Design review of a minibinder against a Clostridium ArsC family regulator

The target is an ArsC family transcriptional regulator from Clostridium, possibly a single domain of the full protein. Its site is formed mostly by helices and loops and mixes hydrophobic side chains with polar groups. Every structure and binding effect described here is computed, and none has been measured.

Target sequence: MNIQIFGMKKCFDTKKAERYFKERNIKYQFIDLGIRGLSKGELQKIKLSFMINEIININSQTYKKLNLDKIKSNDIKEELLLKNSQLYKTPIVRNGNKSTIGFEKNIWDMWIKEEK

Starting binder, 93 residues: SEEEFRRFYEEVLKNAKRLYRLARRSRDPKVRRAARKFYRFMRRNGAEILRRDRAKLEEAVKIIAKLRSLPLSPREFRLHAAIYQALARQLEA

Predicted starting complex, target first:
Amino acid sequence: MNIQIFGMKKCFDTKKAERYFKERNIKYQFIDLGIRGLSKGELQKIKLSFMINEIININSQTYKKLNLDKIKSNDIKEELLLKNSQLYKTPIVRNGNKSTIGFEKNIWDMWIKEEK
Amino acid sequence: SEEEFRRFYEEVLKNAKRLYRLARRSRDPKVRRAARKFYRFMRRNGAEILRRDRAKLEEAVKIIAKLRSLPLSPREFRLHAAIYQALARQLEA
């Protein structure tokens, strides 16, 4: 397993995700979205499983400030995601090409079971 | 263009058939059922999808997205991801 957790230190579900893997002695890399956003390559891996609108946190202040509810172009939304780390739902958890958004214990249990 | 959209549908249907045939070897009955459901949906709703019925495209995405939570083999995952990305591009266009 190759686990990366993208999240915010003050996000409760991010903390729960870190606890989930720590309690199971699974090594993970934490990426603090307060410091940097996803690279284009990282975002393309998430897009194997999720559309842009599923990645965007519509409840964020940045979403409101940028008036993203009025933006129809997904290319523009993707550009804004790459420039604005505060727009992502958190946590985003990667296991190679597989991804989850939010706290997804049942999926992570499955990954452990299938990869031992 | 209409020709490009028909090629999109044919590509997705081909990959859905390949996923269904590959998934028959899966030990997990949920994988077998979900792959079959998606292939049957795409085959049965081809006319609506070719007319760019957005509701049918959205339903197709919902069905294939359920495979995300199942224990897919690496080859099954690659087919699922290709299908998902093709459908997502049409909905996001």
């Amino acid at each position: 397993m190759n686990i990366q957790i993208f999240g915010m230190k003050k996000c409760f579900d991010t903390k729960k995700a870190e606890r989930y893997f720590k309690e199971r002695n699974i090594k993970y890399q934490f990426i603090d979205l307060g410091i940097r956003g996803l690279s284009k390559g990282e975002l393309q891996k998430i897009k194997l499983s999720f559309m842009i609108n599923e990645i965007i946190n519509i409840n964020s202040q940045t979403y409101k400030k940028l008036n993203l509810d009025k933006i129809k172009s997904n290319d523009i939304k993707e550009e804004l995601l790459l420039k604005n780390s505060q727009l992502y739902k958190t946590p985003i958890v990667r296991n190679g090409n597989k991804s989850t958004i939010g706290f997804e214990k049942n999926i992570w249990d499955m990954w452990i079971k299938e990869e031992k | 263009s209409e020709e490009e959209f028909r090629r999109f549908y044919e590509e997705v249907l081909k990959n859905a058939k390949r996923l269904y045939r590959l998934a028959r070897r899966s030990r997990d009955p949920k994988v077998r059922r979900a792959a079959r459901k998606f292939y049957r949906f795409m085959r049965r709703n081809g006319a609506e999808i070719l007319r760019r019925d957005r509701a049918k495209l959205e339903e197709a995405v919902k069905i294939i997205a359920k495979l995300r939570s199942l224990p897919l083999s690496p080859r099954e995952f690659r087919l699922h991801a290709a299908i998902y990305q093709a459908l997502a591009r049409q909905l996001e266009a």

The binder's fourth helix initially lies along target Leu48, Ser49, Phe50 and Met51, meeting them through Ala81, Tyr84, Gln85 and Ala88. At one end of this helix, binder Phe77 touches target Asn97 and Lys98, and at the other, binder Glu92 reaches target Asn74. Binder Arg68, in helix 3, rests on target Ser49 and Phe50, while the following loop meets target Ile107, Met110 and Glu114. Each step makes substitutions in the binder and compares the result with the best design so far.

Step 1 makes Lys66→Glu, and predicted affinity is essentially unchanged. This helix 3 position has no lasting contact with the target as either lysine or glutamate, which may explain why it tolerates a reversal of charge. The starting design stays in place.

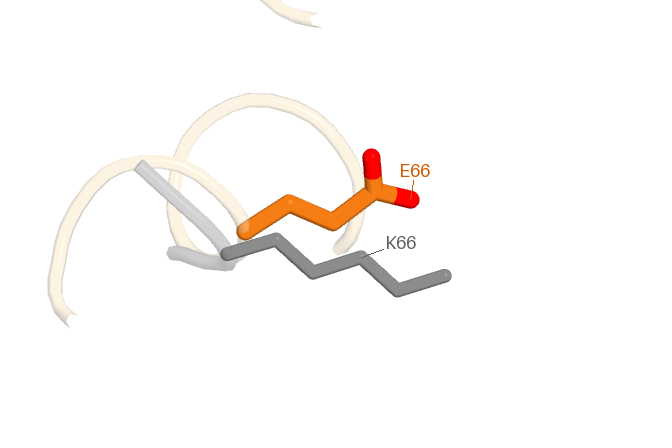
Lys66→Glu, with the old side chain gray and the new one orange; target residues, blue in close-ups, are too distant to appear here. Throughout, dashed lines are the polar contacts of just the one model drawn; the text follows the consensus of the predictions, so the two can differ.

Step 2 combines Ser69→Asn + His80→Arg + Tyr84→Met, and the design is predicted to bind better. In helix 4, Met84 keeps the tyrosine's packing against target Ser49, Phe50 and Met51 but gives up its hydrogen bonds to target Glu54 and the Met51 backbone. Arg80 grazes target Leu48 and Ser49, where histidine had no steady contact, and Asn69 in the loop stays on target Ile107. Binder Phe77 trades target Lys98 for Leu48, binder Gln85 leaves that leucine and bonds to the target Lys47 backbone, and binder Arg68 loses its bond to the target Ser49 backbone. A flexible methionine may let the helix settle more comfortably, though no single substitution can take the credit. All three are carried forward.

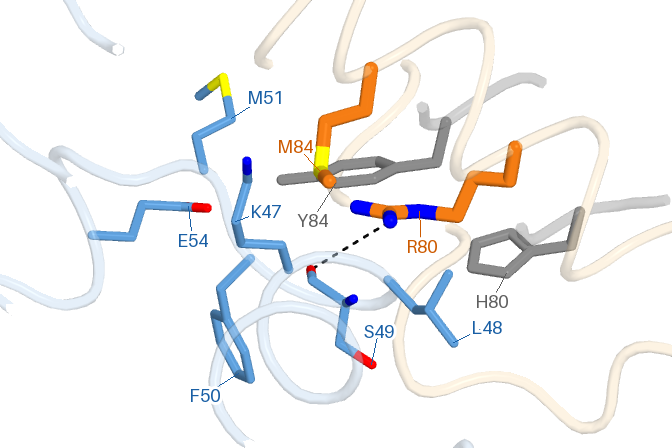
Tyr84→Met and His80→Arg beside target Lys47 through Met51 and Glu54.

With Pro71→Val + Arg80→Tyr in step 3, predicted affinity falls sharply. Beforehand, Pro71 in the loop lies against target Met110, and Arg80 brushes target Leu48 and Ser49. The variant cannot be placed reliably on the target, so its contacts are unknown. A loosened loop or a poorly fitting aromatic ring could be responsible, and neither substitution is kept.

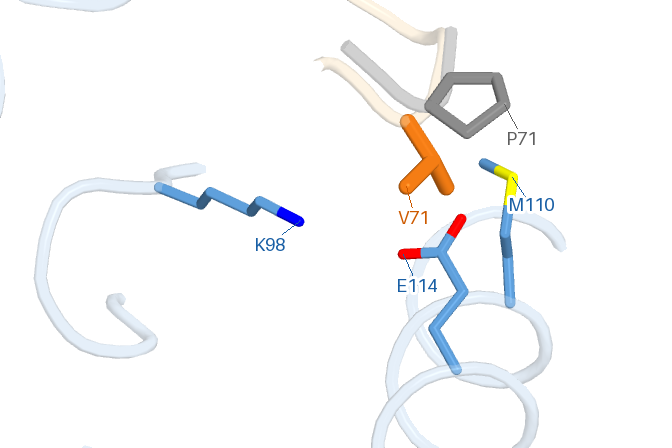
Pro71→Val overlaid on the earlier pose, near target Lys98, Met110 and Glu114.

Step 4, Arg52→Gly + Ala88→Ser, has a positive predicted effect. Binder position 52 lies in a loop and makes no steady target contact before or after. In helix 4, Ser88 preserves alanine's contact with target Met51 and adds a hydrogen bond to target Asn74. A hydroxyl that adds little bulk seems well suited to this spot, although the glycine may contribute indirectly. Both join the best design so far.

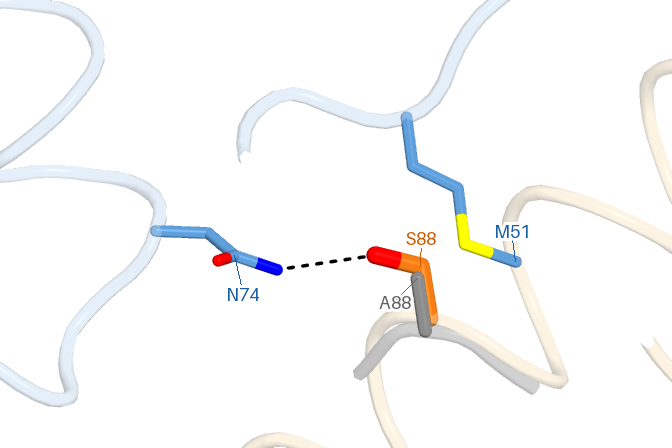
Ala88→Ser with target Met51 and Asn74.

In step 5, Leu13→Arg + Asn69→Phe + Met84→Tyr is inferior by the score. Position 13, in helix 1, remains off the interface. Phe69 reaches target Phe50 as well as Ile107, Tyr84 recovers its bonds to target Glu54 and the Met51 backbone, and binder Arg80 bonds to the target Leu48 backbone. In exchange, binder Val61 leaves target Met51, and binder Gln85 and Ser88 lose their bonds to target Lys47 and Asn74. The local gains appear to come at the expense of the fit elsewhere, and the set is dropped.

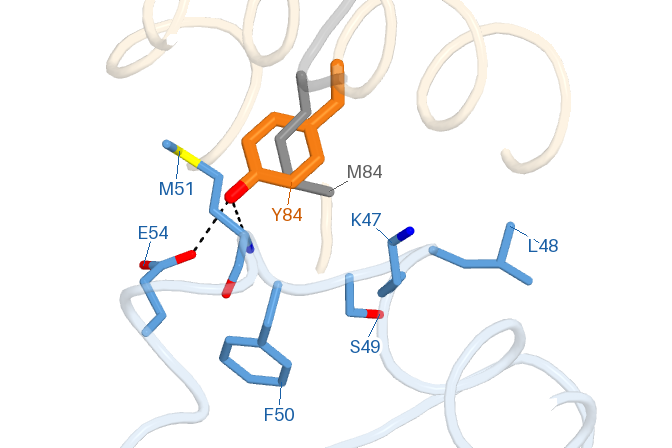
Met84→Tyr against target Lys47 through Met51 and Glu54.

Step 6 introduces Arg68→His + Glu92→Leu and is predicted to bind far worse. In the best design so far, Arg68 lies on target Ser49 and Phe50, bonds to the Ser49 backbone and forms a salt bridge with target Glu54. Glu92 touches target Ser73 and hydrogen-bonds to target Asn74. No dependable complex emerges for the variant, which is discarded. Histidine is probably too short and too weakly charged to keep the salt bridge, and a leucine side chain cannot hydrogen-bond, but their effects are not separated.

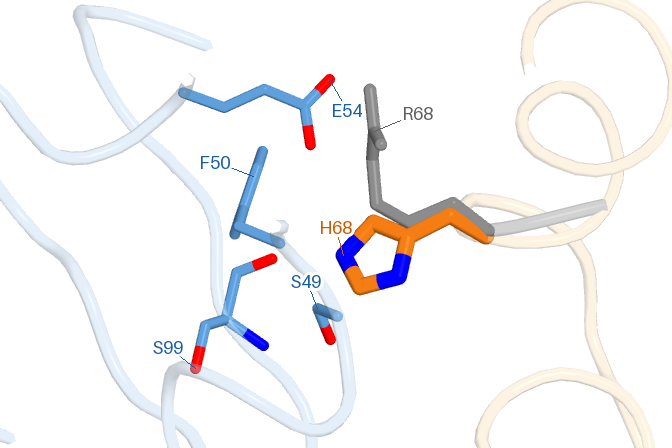
Arg68→His superimposed on the earlier pose, with target Ser49, Phe50, Glu54 and Ser99.

For step 7, Asn69→Ile + Pro71→His + Ser88→Met, the predicted effect is strongly negative. Before the change, Asn69 meets target Ile107, Pro71 just reaches target Glu114, and Ser88 sits against target Met51 and Asn74. The variant's placement is uncertain. Methionine removes the serine hydroxyl and may crowd that spot, though the loop changes could matter as much. None is retained.

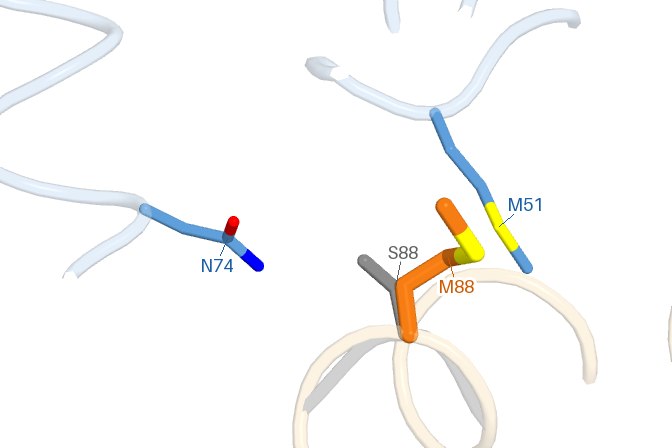
Ser88→Met laid onto the earlier pose beside target Met51 and Asn74.

Step 8 makes Leu87→Val alone, and predicted affinity falls. Leucine at this helix 4 position makes glancing contact with target Met51, which valine does not maintain. Valine is shorter, and its branching near the backbone is less favorable in a helix, so either reach or helix stability could explain the loss. Leu87 stays.

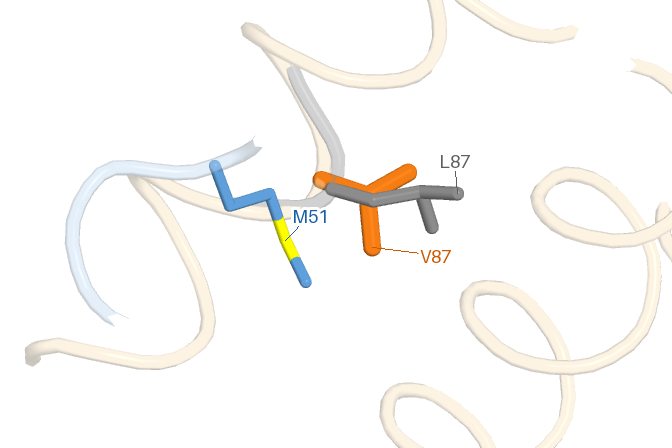
Leu87→Val near target Met51.

Gln85→Leu + Ser88→Leu, in step 9, is far inferior by the score. Gln85 loses its hydrogen bond to the target Lys47 backbone, and position 88 loses its hold on target Met51 and Asn74. The binder adopts a different pose, with both leucines against target Leu48 and Asn97. This suggests that the polar pair helps set where the helix lies, something added hydrophobic surface does not replace. The glutamine and serine remain.

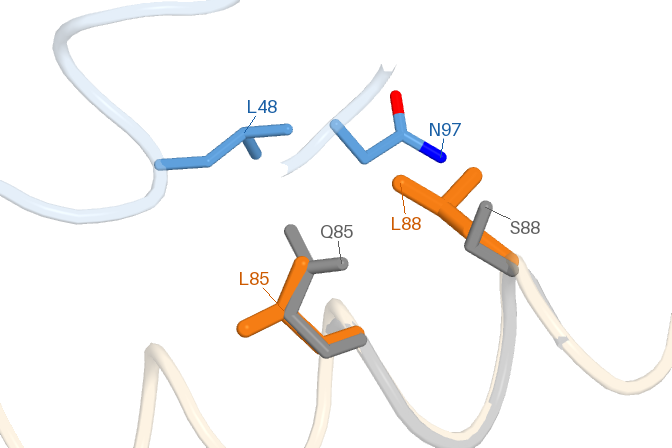
Gln85→Leu + Ser88→Leu with target Leu48 and Asn97, the old binder overlaid on the new pose.

Step 10 tries Arg80→Ile + Ala81→Gln + Ser88→Asp, and predicted affinity falls steeply. The original residues span much of the site: Arg80 skims target Leu48 and Ser49, Ala81 fits against that leucine, and Ser88 meets target Met51 and Asn74. The variant has no trustworthy pose. Glutamine may be too large for alanine's space, and aspartate may put a charge where water has poor access. All three are set aside.

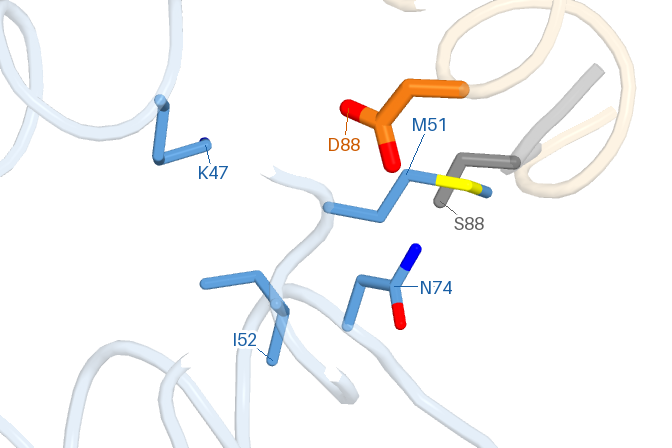
Ser88→Asp with target Lys47, Met51, Ile52 and Asn74.

In step 11, Pro74→Thr + Phe77→Trp is predicted to bind much worse. Binder Pro74, early in helix 4, has no steady target contact, whereas Phe77 rests on target Leu48 and Asn97. No reliable arrangement is found for the variant. The larger ring may not fit, or replacing proline may alter the start of the helix, and this pair cannot distinguish the two. Both are dropped.

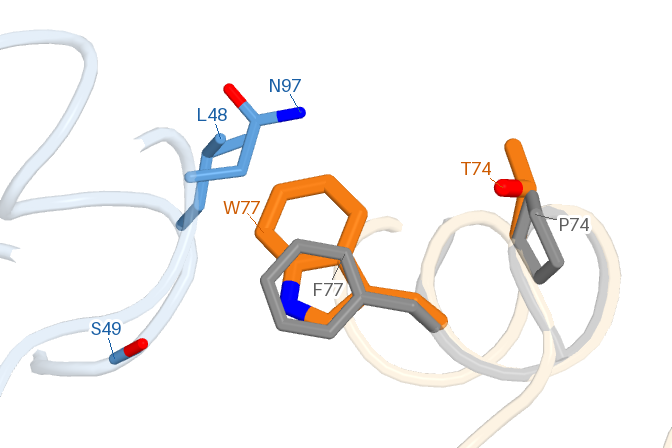
Pro74→Thr + Phe77→Trp overlaid on the earlier pose, near target Leu48, Ser49 and Asn97.

Step 12 pairs Pro29→Arg + Lys66→Glu, and predicted affinity rises. Neither position, in helices 2 and 3 respectively, holds a target contact before or after, so contacts do not explain the gain. Lys66→Glu was neutral alone in step 1, which points tentatively to position 29, where removing proline might steady the helix. That comparison involves an earlier design, however. Both substitutions are adopted.

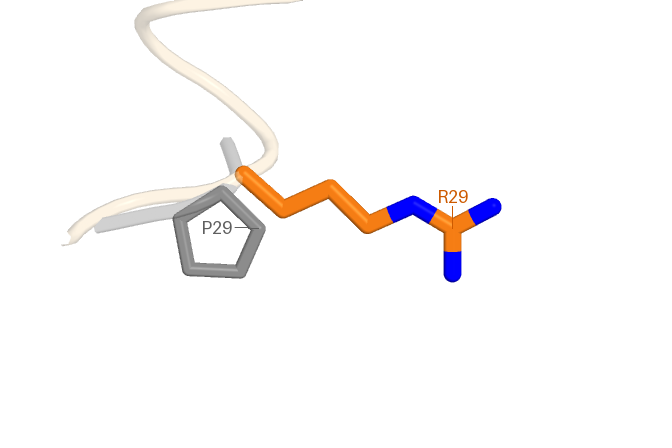
Pro29→Arg, with no target residue near enough to draw.

The predicted effect of Arg80→Phe in step 13 is strongly negative. Arginine only brushes target Leu48 and Ser49, while phenylalanine settles against Ser49, and binder Met84 loses its own contact with that serine. A rigid ring here may disturb the neighboring packing, and the lost charge could also matter. Either reading fits the tyrosine variant in step 3. Arg80 is kept.

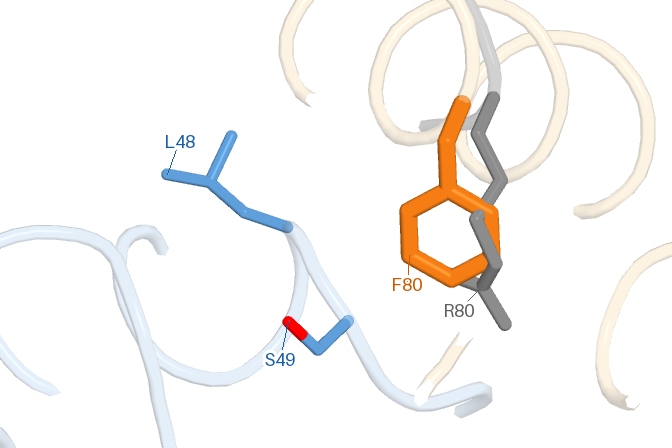
Arg80→Phe beside target Leu48 and Ser49.

Step 14 makes Phe77→Trp by itself, and the result is far inferior by the score. Phenylalanine lies against target Leu48 and Asn97, but with tryptophan the binder again has no convincing placement. This substitution is therefore enough to cause a loss like that in step 11, plausibly because the space cannot take an indole ring. Phe77 stays.

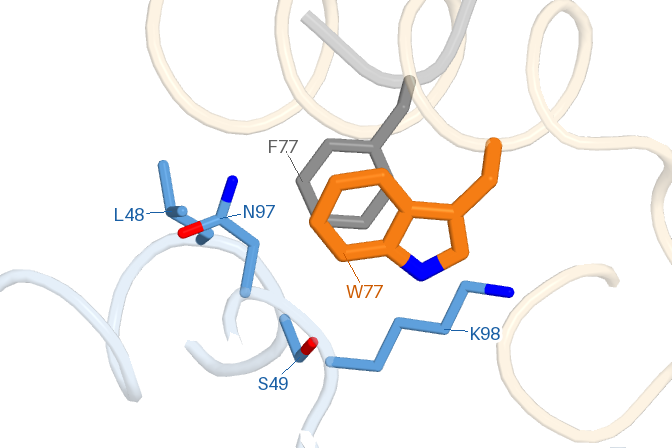
Phe77→Trp with target Leu48, Ser49, Asn97 and Lys98.

With Glu92→Gln in step 15, the design is predicted to bind about as well as before. Glutamine keeps the packing on target Asn74 and the hydrogen bond to its backbone, while contact with target Ser73 lapses. The negative charge at this end of helix 4 thus appears dispensable if shape and polarity are preserved. The best design so far retains Glu92.

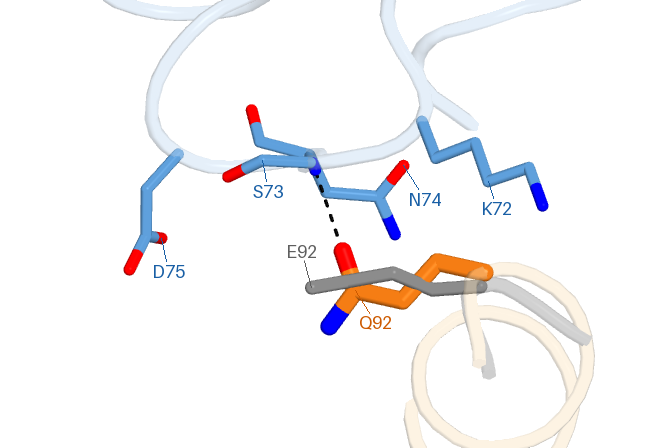
Glu92→Gln near target Lys72, Ser73, Asn74 and Asp75.

Step 16 restores starting residues through Asn69→Ser + Met84→Tyr + Ser88→Ala, and predicted affinity falls a long way. All three positions keep their packing partners. Tyr84 regains a hydrogen bond to target Glu54, while Ala88 loses the one to target Asn74. Binder Phe77 picks up target Lys98, and binder Glu92 leaves target Ser73 but gains a bond to Asn74. The reversal is rejected, supporting Asn69, Met84 and Ser88 as a group. As in step 5, added hydrogen bonding by tyrosine does not ensure a better prediction.

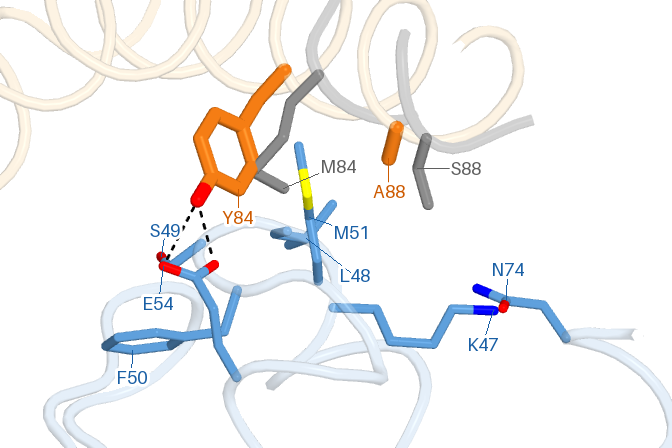
Met84→Tyr and Ser88→Ala with target Lys47 through Met51, Glu54 and Asn74.

Step 17, Val61→Leu + Met84→Arg, is predicted to bind far worse. Val61 in helix 3 and Met84 both lean on target Met51, with Met84 also covering target Ser49 and Phe50. The variant cannot be positioned with confidence. Arginine would bring a charge into this largely nonpolar cluster, and leucine might overfill it. Neither is carried forward.

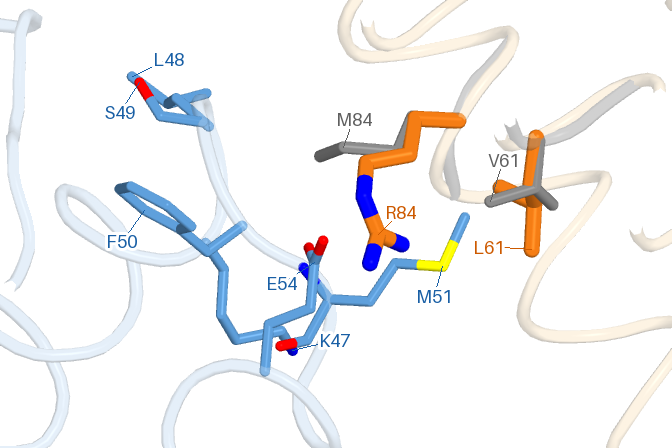
Val61→Leu + Met84→Arg laid onto the earlier pose, against target Lys47 through Met51 and Glu54.

Gln90→Leu, in step 18, is superior by the score. Neither residue at this helix 4 position makes steady contact with the target, but others along the helix gain interactions. Binder Arg80 bonds to the target Ser49 backbone, binder Leu87 packs against target Met51, and the backbone of binder Ser88 bonds to target Asn74. Leucine may act indirectly by stabilizing or slightly repositioning the helix. It is kept.

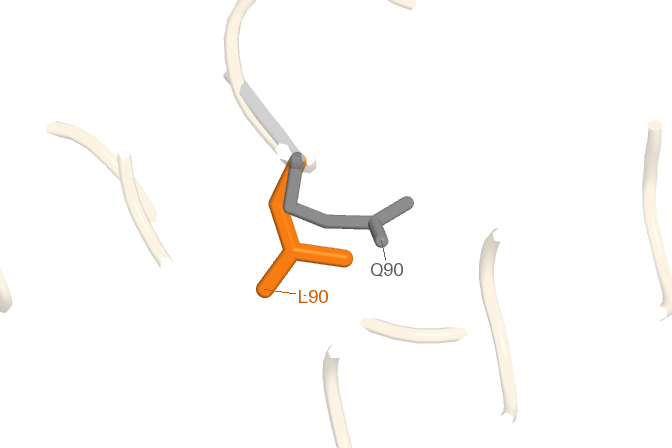
Gln90→Leu, with no target residue within drawing distance.

The best design overall comes from step 18 and carries Pro29→Arg + Arg52→Gly + Lys66→Glu + Ser69→Asn + His80→Arg + Tyr84→Met + Ala88→Ser + Gln90→Leu. It is predicted to bind far better than the starting design, and its interface is modelled with confidence.

Final sequence: SEEEFRRFYEEVLKNAKRLYRLARRSRDRKVRRAARKFYRFMRRNGAEILRGDRAKLEEAVKIIAELRNLPLSPREFRLRAAIMQALSRLLEA

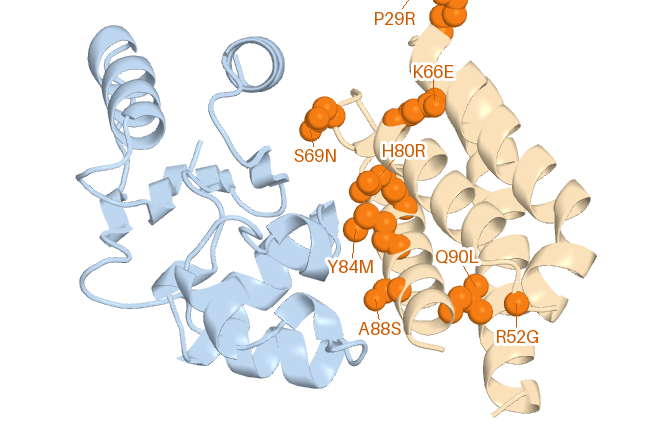
The whole final complex, with the target pale blue, the binder pale orange and side chains that differ from the start as orange spheres.

The predictions favor a helix that covers target Leu48 through Met51 with closely fitting nonpolar side chains. On the binder, these are phenylalanine at 77, alanine at 81, methionine at 84 and leucine at 87, supported by valine at 61. Polar binder residues surround this patch: Arg68 pairs with target Glu54, Arg80 and Gln85 bond to the target backbone at Ser49 and Lys47, and a small Ser88 and either glutamate or glutamine at 92 engage target Asn74. Binder Asn69 rests on target Ile107, and leucine is favored at binder position 90, outside the interface. The preferences at 77, 80, 87, 90 and 92 rest on single substitutions, while the others are inferred from combinations.

The predictions most clearly disfavor tryptophan at binder position 77, phenylalanine at 80 and valine at 87. With less certainty, they argue against tyrosine or arginine at 84, bulky or charged residues at 88, and replacing Arg68, Pro71 or Gln85. On this target, they favor moderate side chains that preserve the fit of the whole helix over larger ones that win a local contact.